Changing a minibinder against an Azospirillum DUF6941 protein

The target, a DUF6941 family protein or one domain of it: MVSSQPSQPRYAHTIFCDDVRYETSGKAIIIGVYSSDMFVSGDVPITLPRLLILCEVVSPIEDPVKRLKIRAFGPPLGQEEPEAEIPDIPLPIAPDGREFVASVVRVAIDLAPFTVHAEGFIEVTVETERETMRAGRLYIHFLPSPEVSQI

The starting minibinder, 86 residues long: MEEENFKIEIERLGEDRFTVFVKEKGEEIPRYIFKFDRDPETGEVFLNQKLNLGPPPESDEPNFFLPKEEAEIIQKIKEFIKKLKN

Here is the predicted structure of the unmutated complex.
């Protein structure tokens, strides 16, 4: 029997990107990743083709995530708070009793088109059966063309 | 921070945004880049982004950390950041 503890840490993080594609193996190809800051030009409100919000929750295999809801909010989204949810996640059971090292669950919010209403950050929160976690931010800046195209 | 076979370098952007590089000793290119935020109101530290840069594309080397080890180092970094002054 494994020594019990009140809670074992889970963590979440979010990738903000333009697109994701999957290889036949199931491996993801993530395209156009924003490092934490996005710089946009134009007259507000600015409409971009797409923003994909990929949230990943990692948990100990002994306490896998059973349900997951993510929500995005903040001034760039105006009054919208888009969500994505997996209400009943199957237990990650290997056929021969072997364990996976961790449970990893990924959920995406797909904004197509993506309309930006204000500067600020988009924050992502994760709600599970056990807890709510903060899962990252994308800072959006309204600038004329930057002097140098940098991140 | 420095561990037996890797080192951790932390850069701040302002008071409450942190970029954390995890490198094998002797290597310039990090294996991980983590970005953390600290809420100035509550002091809560949370992970924004995890980038696993992995070995070069021509290599089949495994990830530097197992998922459980990733969770442990992330938690350790959060606790370290919580203690940093504004």
């Amino acid at each position: 029997m494994v020594s019990s503890q009140p809670s074992q840490p889970r963590y979440a993080h979010t990738i903000f990107c333009d697109d994701v594609r999957y290889e036949t193996s199931g491996k993801a190809i993530i395209i156009g990743v924003y490092s934490s800051d996005m710089f946009v030009s134009g007259d507000v409100p600015i409409t971009l083709p797409r923003l994909l919000i990929l949230c990943e929750v990692v948990s100990p295999i002994e306490d896998p995530v059973k349900r997951l809801k993510i929500r995005a909010f903040g001034p760039p989204l105006g009054q919208e708070e888009p969500e994505a949810e997996i209400p009943d996640i199957p237990l990650p059971i290997a056929p021969d009793g072997r364990e996976f090292v961790a449970s990893v669950v990924r959920v995406a919010i797909d904004l197509a088109p993506f309309t930006v209403h204000a500067e600020g950050f988009i924050e992502v929160t994760v709600e599970t059966e056990r807890e709510t976690m903060r899962a990252g931010r994308l800072y959006i800046h309204f600038l004329p063309s930057p002097e140098v195209s940098q991140i | 921070m420095e561990e037996e076979n890797f080192k951790i370098e932390i850069e701040r952007l302002g008071e409450d945004r942190f970029t954390v590089f995890v490198k094998e000793k002797g290597e310039e290119i990090p294996r991980y880049i983590f970005k953390f935020d600290r809420d100035p109101e509550t002091g809560e530290v949370f992970l924004n982004q995890k980038l696993n840069l992995g070995p070069p594309p021509e290599s089949d080397e495994p990830n530097f950390f197992l998922p459980k080890e990733e969770a442990e180092i992330i938690q350790k970094i959060k606790e370290f950041i919580k203690k940093l002054k504004n």

The binder's fifth strand pairs with the target's backbone at Thr14, between target Tyr11 and His13 on one side and Arg134, Gly136 and Arg137 on the other. Every structure and change in binding described here is computed, not measured. Each round alters the best design so far, the incumbent.

Is Glu44Phe/Phe46Lys/Lys68Glu predicted to be the better binder? No, it is predicted far worse. Binder Glu44 forms a salt bridge with target Arg134, and Phe46 lies over target Arg134, Gly136 and Arg137. The variant has no reliable placement, perhaps because it removes an acid and brings a lysine up to arginines.

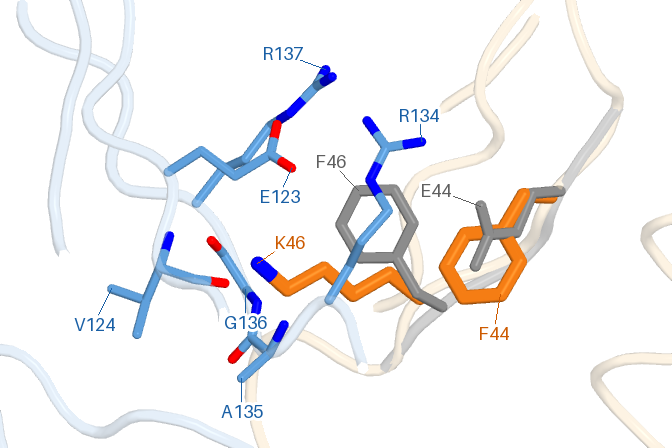
Phe46Lys/Glu44Phe overlaid on the earlier pose near target Arg134 and Arg137, with old side chains gray, new ones orange and target residues blue. Only one of the repeated predictions is pictured each time, with dashes for its possible hydrogen bonds; the description keeps to bonds found in a majority of the models.

Is Asp37Met/Leu47His/Gln49Tyr worth making? Probably not; predicted binding falls sharply. Binder Asp37 bonds to target Arg137 and Tyr139, Leu47 rests against target Tyr11 and His13, and Gln49 hydrogen-bonds to the target's Tyr34 backbone. No dependable pose remains, and no single change can be blamed.

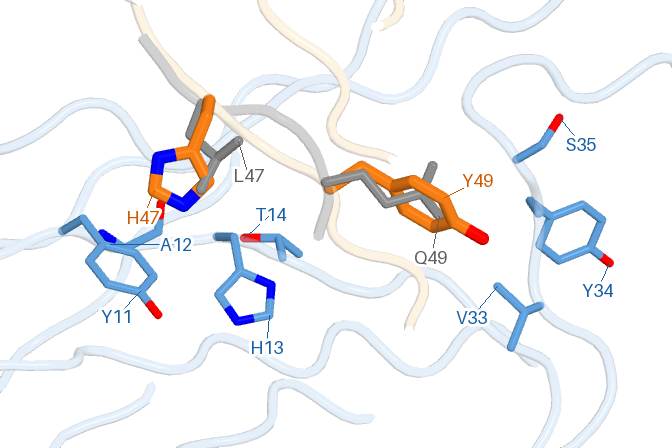
Gln49Tyr/Leu47His overlaid on the earlier pose near target Tyr11, His13 and Tyr34.

Does Glu44Arg/Phe46Leu/Asn48Phe gain or lose affinity? It loses heavily in the prediction, with no settled pose. Binder Arg44 would face the like charge of target Arg134. Binder Asn48, which pairs with target Thr14, sits against target Gly136, where a ring may not fit.

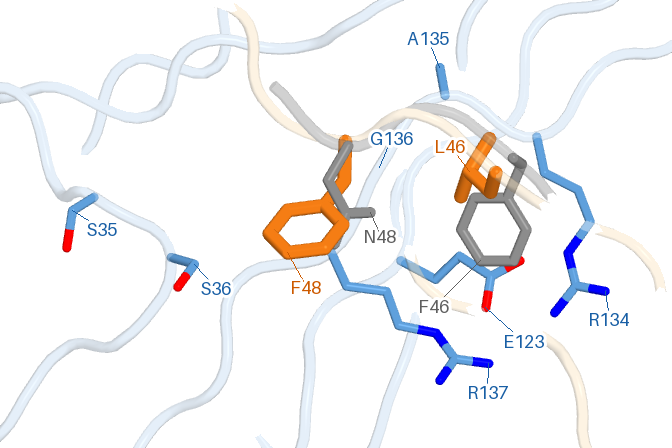
Asn48Phe/Phe46Leu overlaid on the earlier pose near target Gly136 and Arg137.

Would Leu51Phe leave binding unaffected? No, predicted binding rises, and this becomes the incumbent. On the binder's fifth strand, Leu51 makes no lasting target contact, whereas Phe51 grazes target Val33. The longer reach may add nonpolar contact, though so light a touch explains little.

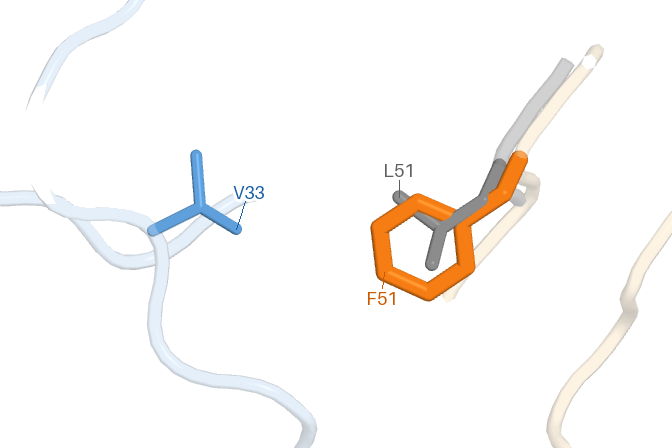
Leu51Phe beside target Val33.

Does Phe46Val raise binding? It doesn't; modelled binding drops steeply, and the pose becomes uncertain. The binder loses the ring covering target Arg134, Gly136 and Arg137. Valine is probably too short to cover that patch unaided.

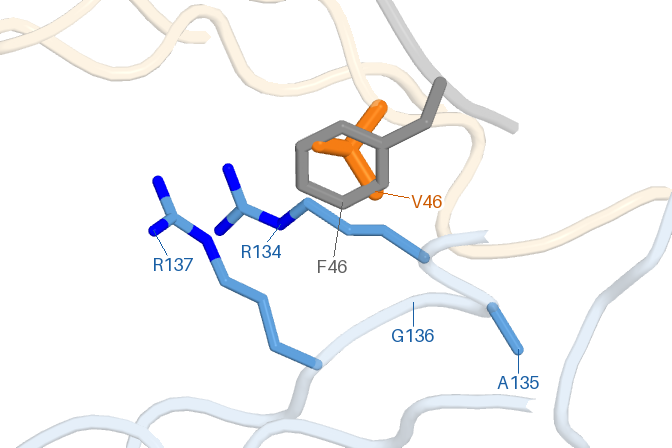
Phe46Val beside target Arg134, Gly136 and Arg137.

Is Leu47Ala/Lys50Glu/Pro67Asn expected to bind better? No, much worse, with no credible placement. Binder Leu47 and Lys50 both meet target Tyr11 and His13, while Pro67 touches target Val101 and Ala102. Lost nonpolar surface and a reversed charge could each contribute.

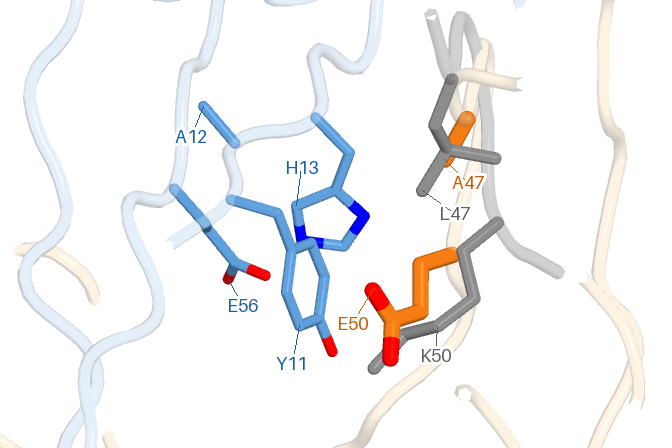
Leu47Ala/Lys50Glu near target Tyr11, His13 and Glu56.

Is there a case for Gly14Ser/Asn48Thr/Gln49Ser? Probably not; a large loss is predicted, and the model finds no firm pose. Binder Gly14 is in a loop without steady target contact. Branched threonine might crowd target Gly136, and Ser49 may fall short of the target backbone that Gln49 reaches at Tyr34 and Ser36.

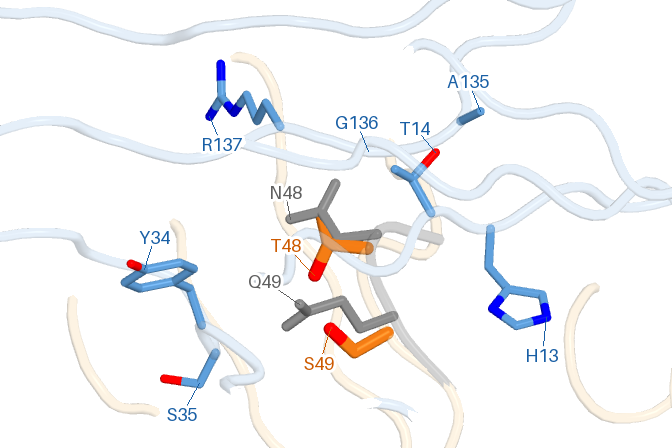
Asn48Thr/Gln49Ser near target Thr14, Tyr34 and Gly136.

Does affinity go up or down with Asp37Trp/Gln49Asn/Phe51Ser? Far down, by prediction, leaving the pose unresolved. The binder gives up its salt bridge to target Arg137, shortens the side chain bonding to target Tyr34 and Ser36, and discards the helpful Phe51. Their effects cannot be separated.

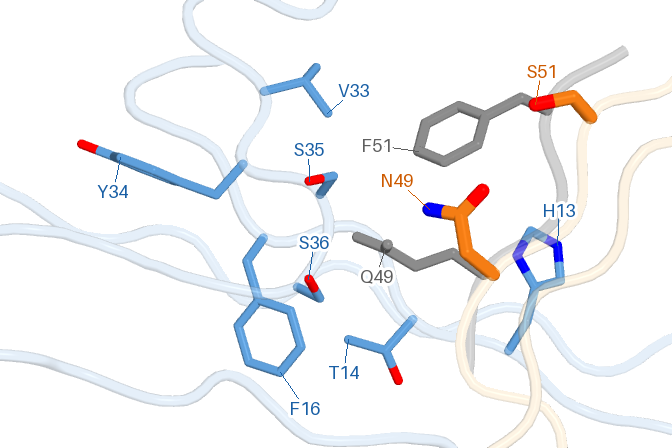
Gln49Asn/Phe51Ser near target Val33, Tyr34 and Ser36.

Is binding indifferent to Arg17Ser/Glu44Arg/Asn48Asp? No, computed binding drops greatly, and no placement is convincing. Binder Arg17, on the third strand, engages the target's Ser36, Asp37 and Tyr139, a span serine is unlikely to manage. Binder Arg44 again sets a positive charge by target Arg134, while Asp48 brings a charge to the strand pairing.

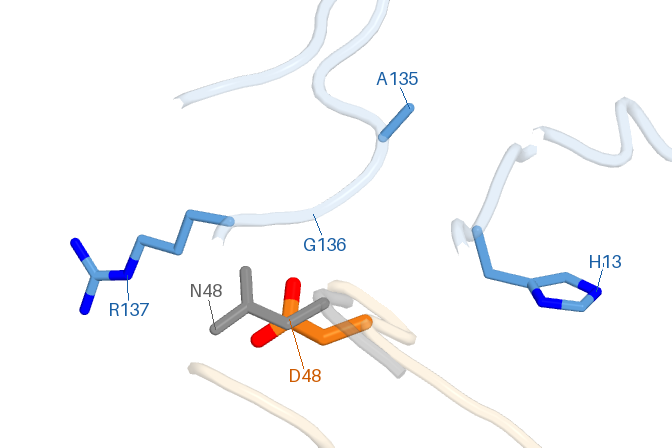
Asn48Asp near target Gly136 and Arg137.

Does Pro67Lys/Ala71Asp/Glu72Lys strengthen binding? It doesn't; it is predicted to weaken it badly, with no clear pose. Binder Pro67 meets target Val101 and Ala102, and on the binder's helix Ala71 meets target Tyr11 while Glu72 brushes target Gln8. Burying charges at the nonpolar contacts may be costly.

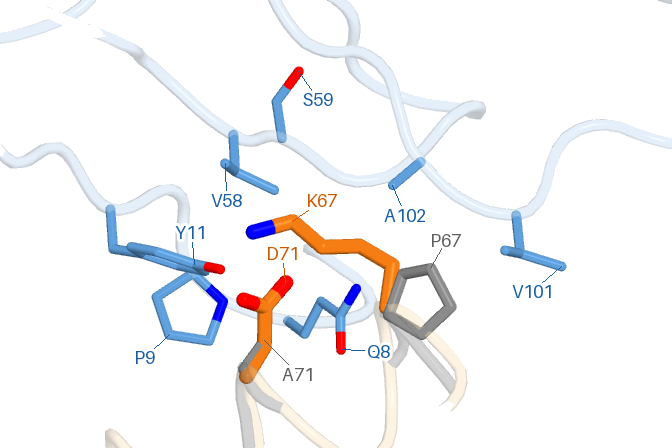
Pro67Lys/Ala71Asp overlaid on the earlier pose near target Tyr11, Val101 and Ala102.

Is Lys35Glu/Asn48Thr/Lys50Glu predicted to beat the incumbent? No, it falls far behind and cannot be placed reliably. Binder Lys35 and Lys50 hydrogen-bond to target Ser35 and Tyr11, respectively, and glutamates may be poor substitutes. Thr48 and Glu50 have each appeared in a losing variant before, but never alone.

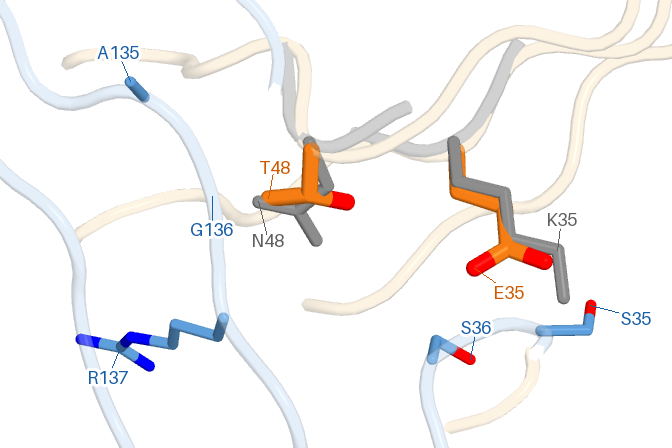
Asn48Thr/Lys35Glu overlaid on the earlier pose near target Ser35 and Gly136.

Is Leu47Pro worth it? Probably not; binding is predicted to fall. Binder Pro47 keeps target Tyr11 but loses His13, although binder Asn48 gains contact with target Arg137. Proline has less reach and no backbone NH, which probably suits this pairing strand poorly.

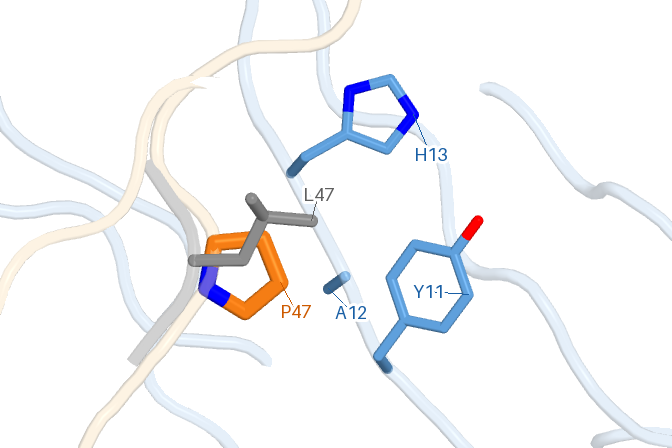
Leu47Pro beside target Tyr11 and His13.

Does Asn48Ser/Leu66Val/Ala71Gly gain or lose affinity? It gains greatly in the prediction and becomes the incumbent. Binder Ser48 retains asparagine's contacts with target Thr14, Gly136 and Arg137, while Gly71 only skims target Tyr11. The pose shifts. Binder Val66, where leucine made no steady contact, pairs with the backbone of target Ala102 and leans on target Val104. Binder Phe64 pairs with that same valine, and Phe65 meets target Ile61 and Pro92.

This new pairing along the binder's sixth strand plausibly outweighs the lost hydrogen bonds to target Tyr34 and Tyr11 and Pro67's lost contact with target Val101. No change earns the credit individually.

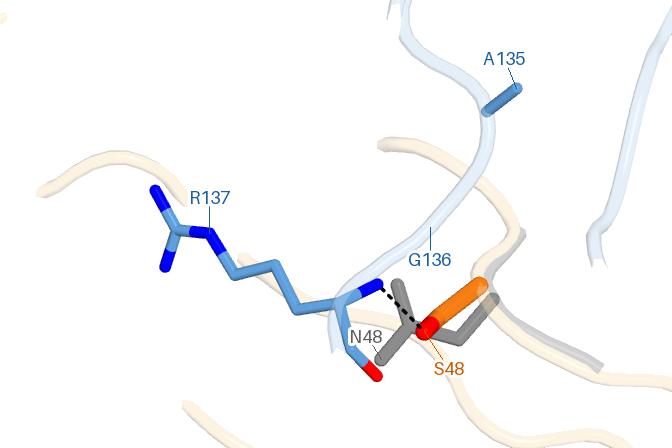
Asn48Ser beside target Gly136 and Arg137.

Would Asp37Leu/Phe64Tyr/Lys68Glu leave binding as it is? No, a steep drop is expected, with no trustworthy pose. In the incumbent, binder Lys68 forms a salt bridge with target Glu62 and pairs with the backbone of target Phe100, so Glu68 may be repelled. Leu37 also forfeits the bridge to target Arg137, and Tyr64 adds a hydroxyl near target Val104.

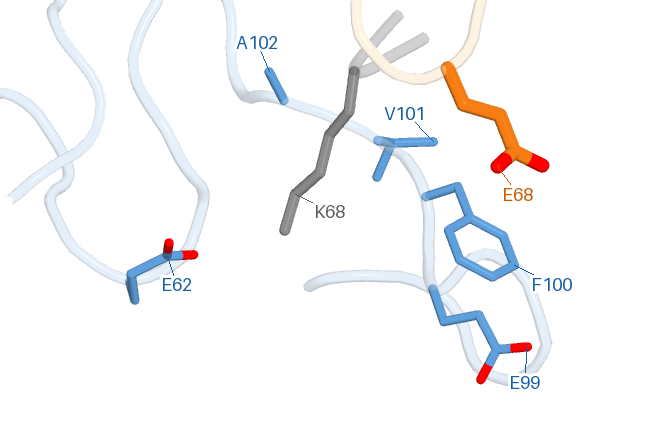
Lys68Glu overlaid on the earlier pose near target Glu62 and Phe100.

Does Asp37Phe/Phe46Val/Phe64Leu raise binding? It does, by prediction, giving a new incumbent. Binder Phe37 trades polar bonds to target Arg137 and Tyr139 for contact with target Arg134, Gly136 and Arg137, the patch Phe46 covered. Val46 touches only Arg134, against which binder Glu44 no longer rests, and Leu64 preserves the pairing with target Val104.

Phe46Val fared badly alone, so the ring now supplied by the binder's fourth strand may compensate. The intervening pose shift and Leu64 could also matter.

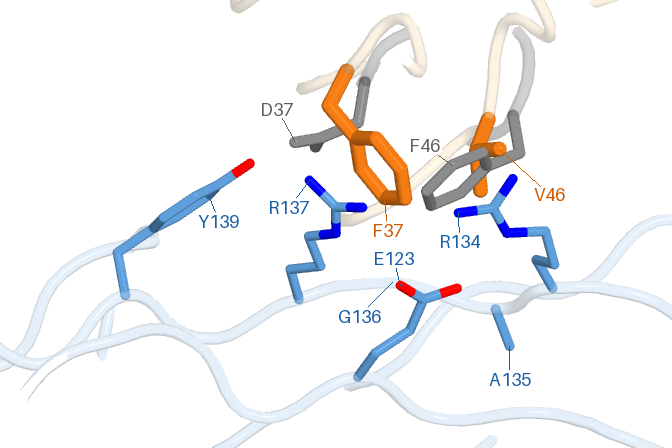
Asp37Phe/Phe46Val near target Arg134, Gly136 and Arg137.

Is Phe37Asn/Lys68Tyr/Glu70Met the better binder? No, it is predicted far worse and lacks a secure pose. The binder loses its ring over target Gly136, its charge partner for target Glu62 and Glu70's hydrogen bond to target Tyr11. Any of these could matter.

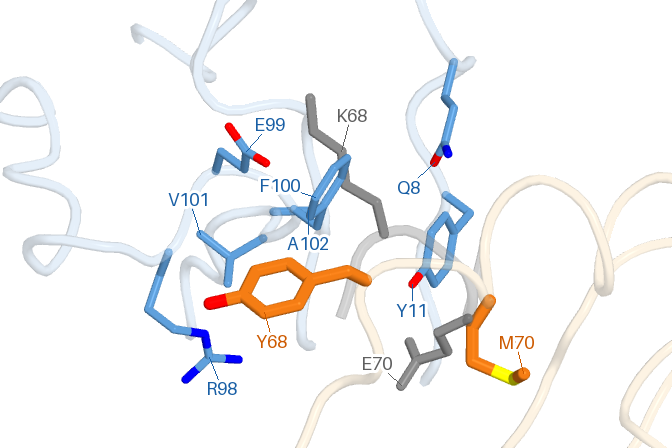
Lys68Tyr/Glu70Met overlaid on the earlier pose near target Tyr11 and Phe100.

Is Pro30Ile/Asp39Glu/Asp60Asn worth trying? Probably not; predicted binding falls a long way. Binder loop position 30 still makes no steady contact, and Glu39 keeps the bridge to target Arg134. Asn60, in another loop, loses the bridge to target Lys27 and merely brushes target Ser25. Binder Arg17 leaves target Tyr139, and Gln49 changes partners. The lost charge pair is a suspect, but the contacts hardly explain so large a fall.

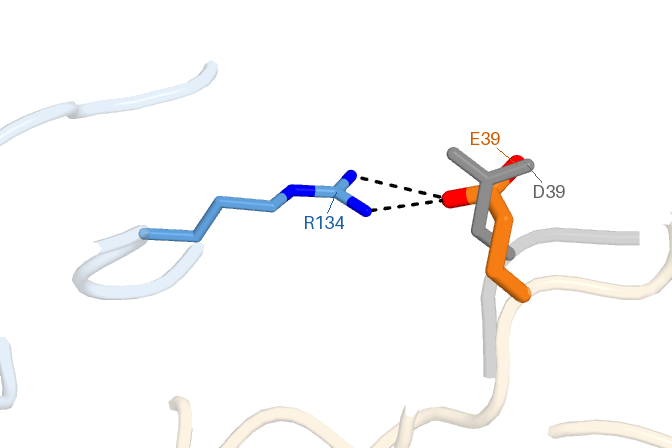
Asp39Glu beside target Arg134.

The best design carries Asp37Phe/Phe46Val/Asn48Ser/Leu51Phe/Phe64Leu/Leu66Val/Ala71Gly and is predicted to bind far better than the start, with a confidently modelled interface.

Its sequence is: MEEENFKIEIERLGEDRFTVFVKEKGEEIPRYIFKFFRDPETGEVVLSQKFNLGPPPESDEPNLFVPKEEGEIIQKIKEFIKKLKN

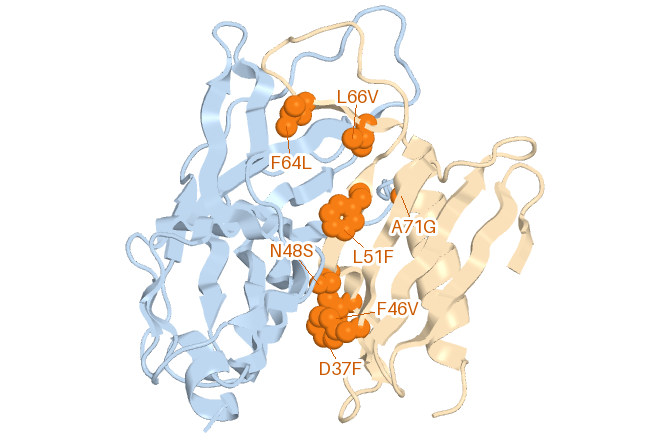
The final complex, with the target pale blue, the binder pale orange and side chains differing from the start as orange spheres.

The predictions favor backbone pairing at two sites: binder 48 with target Thr14, and binder 64 and 66 with target Val104 and Ala102. The best design has a small serine at 48, nonpolar residues at 64 and 66, and Phe65 against target Ile61 and Pro92. A phenylalanine from binder 37 or 46 over target Arg134, Gly136 and Arg137 is favored, as are phenylalanine at 51 and leucine at 47, beside target His13.

Around this core, the favored designs match charges: acids at binder 39 and 44 for target Arg134, Asp60 for target Lys27, Lys68 for target Glu62 and Arg17 for target Asp37. Binder Glu70 and Ile74 meet target Tyr11. The predictions discourage proline at 47 and leaving the Gly136 patch without a ring. They also disfavor reversed interface charges and bulk at 48, though that evidence comes only from combined changes.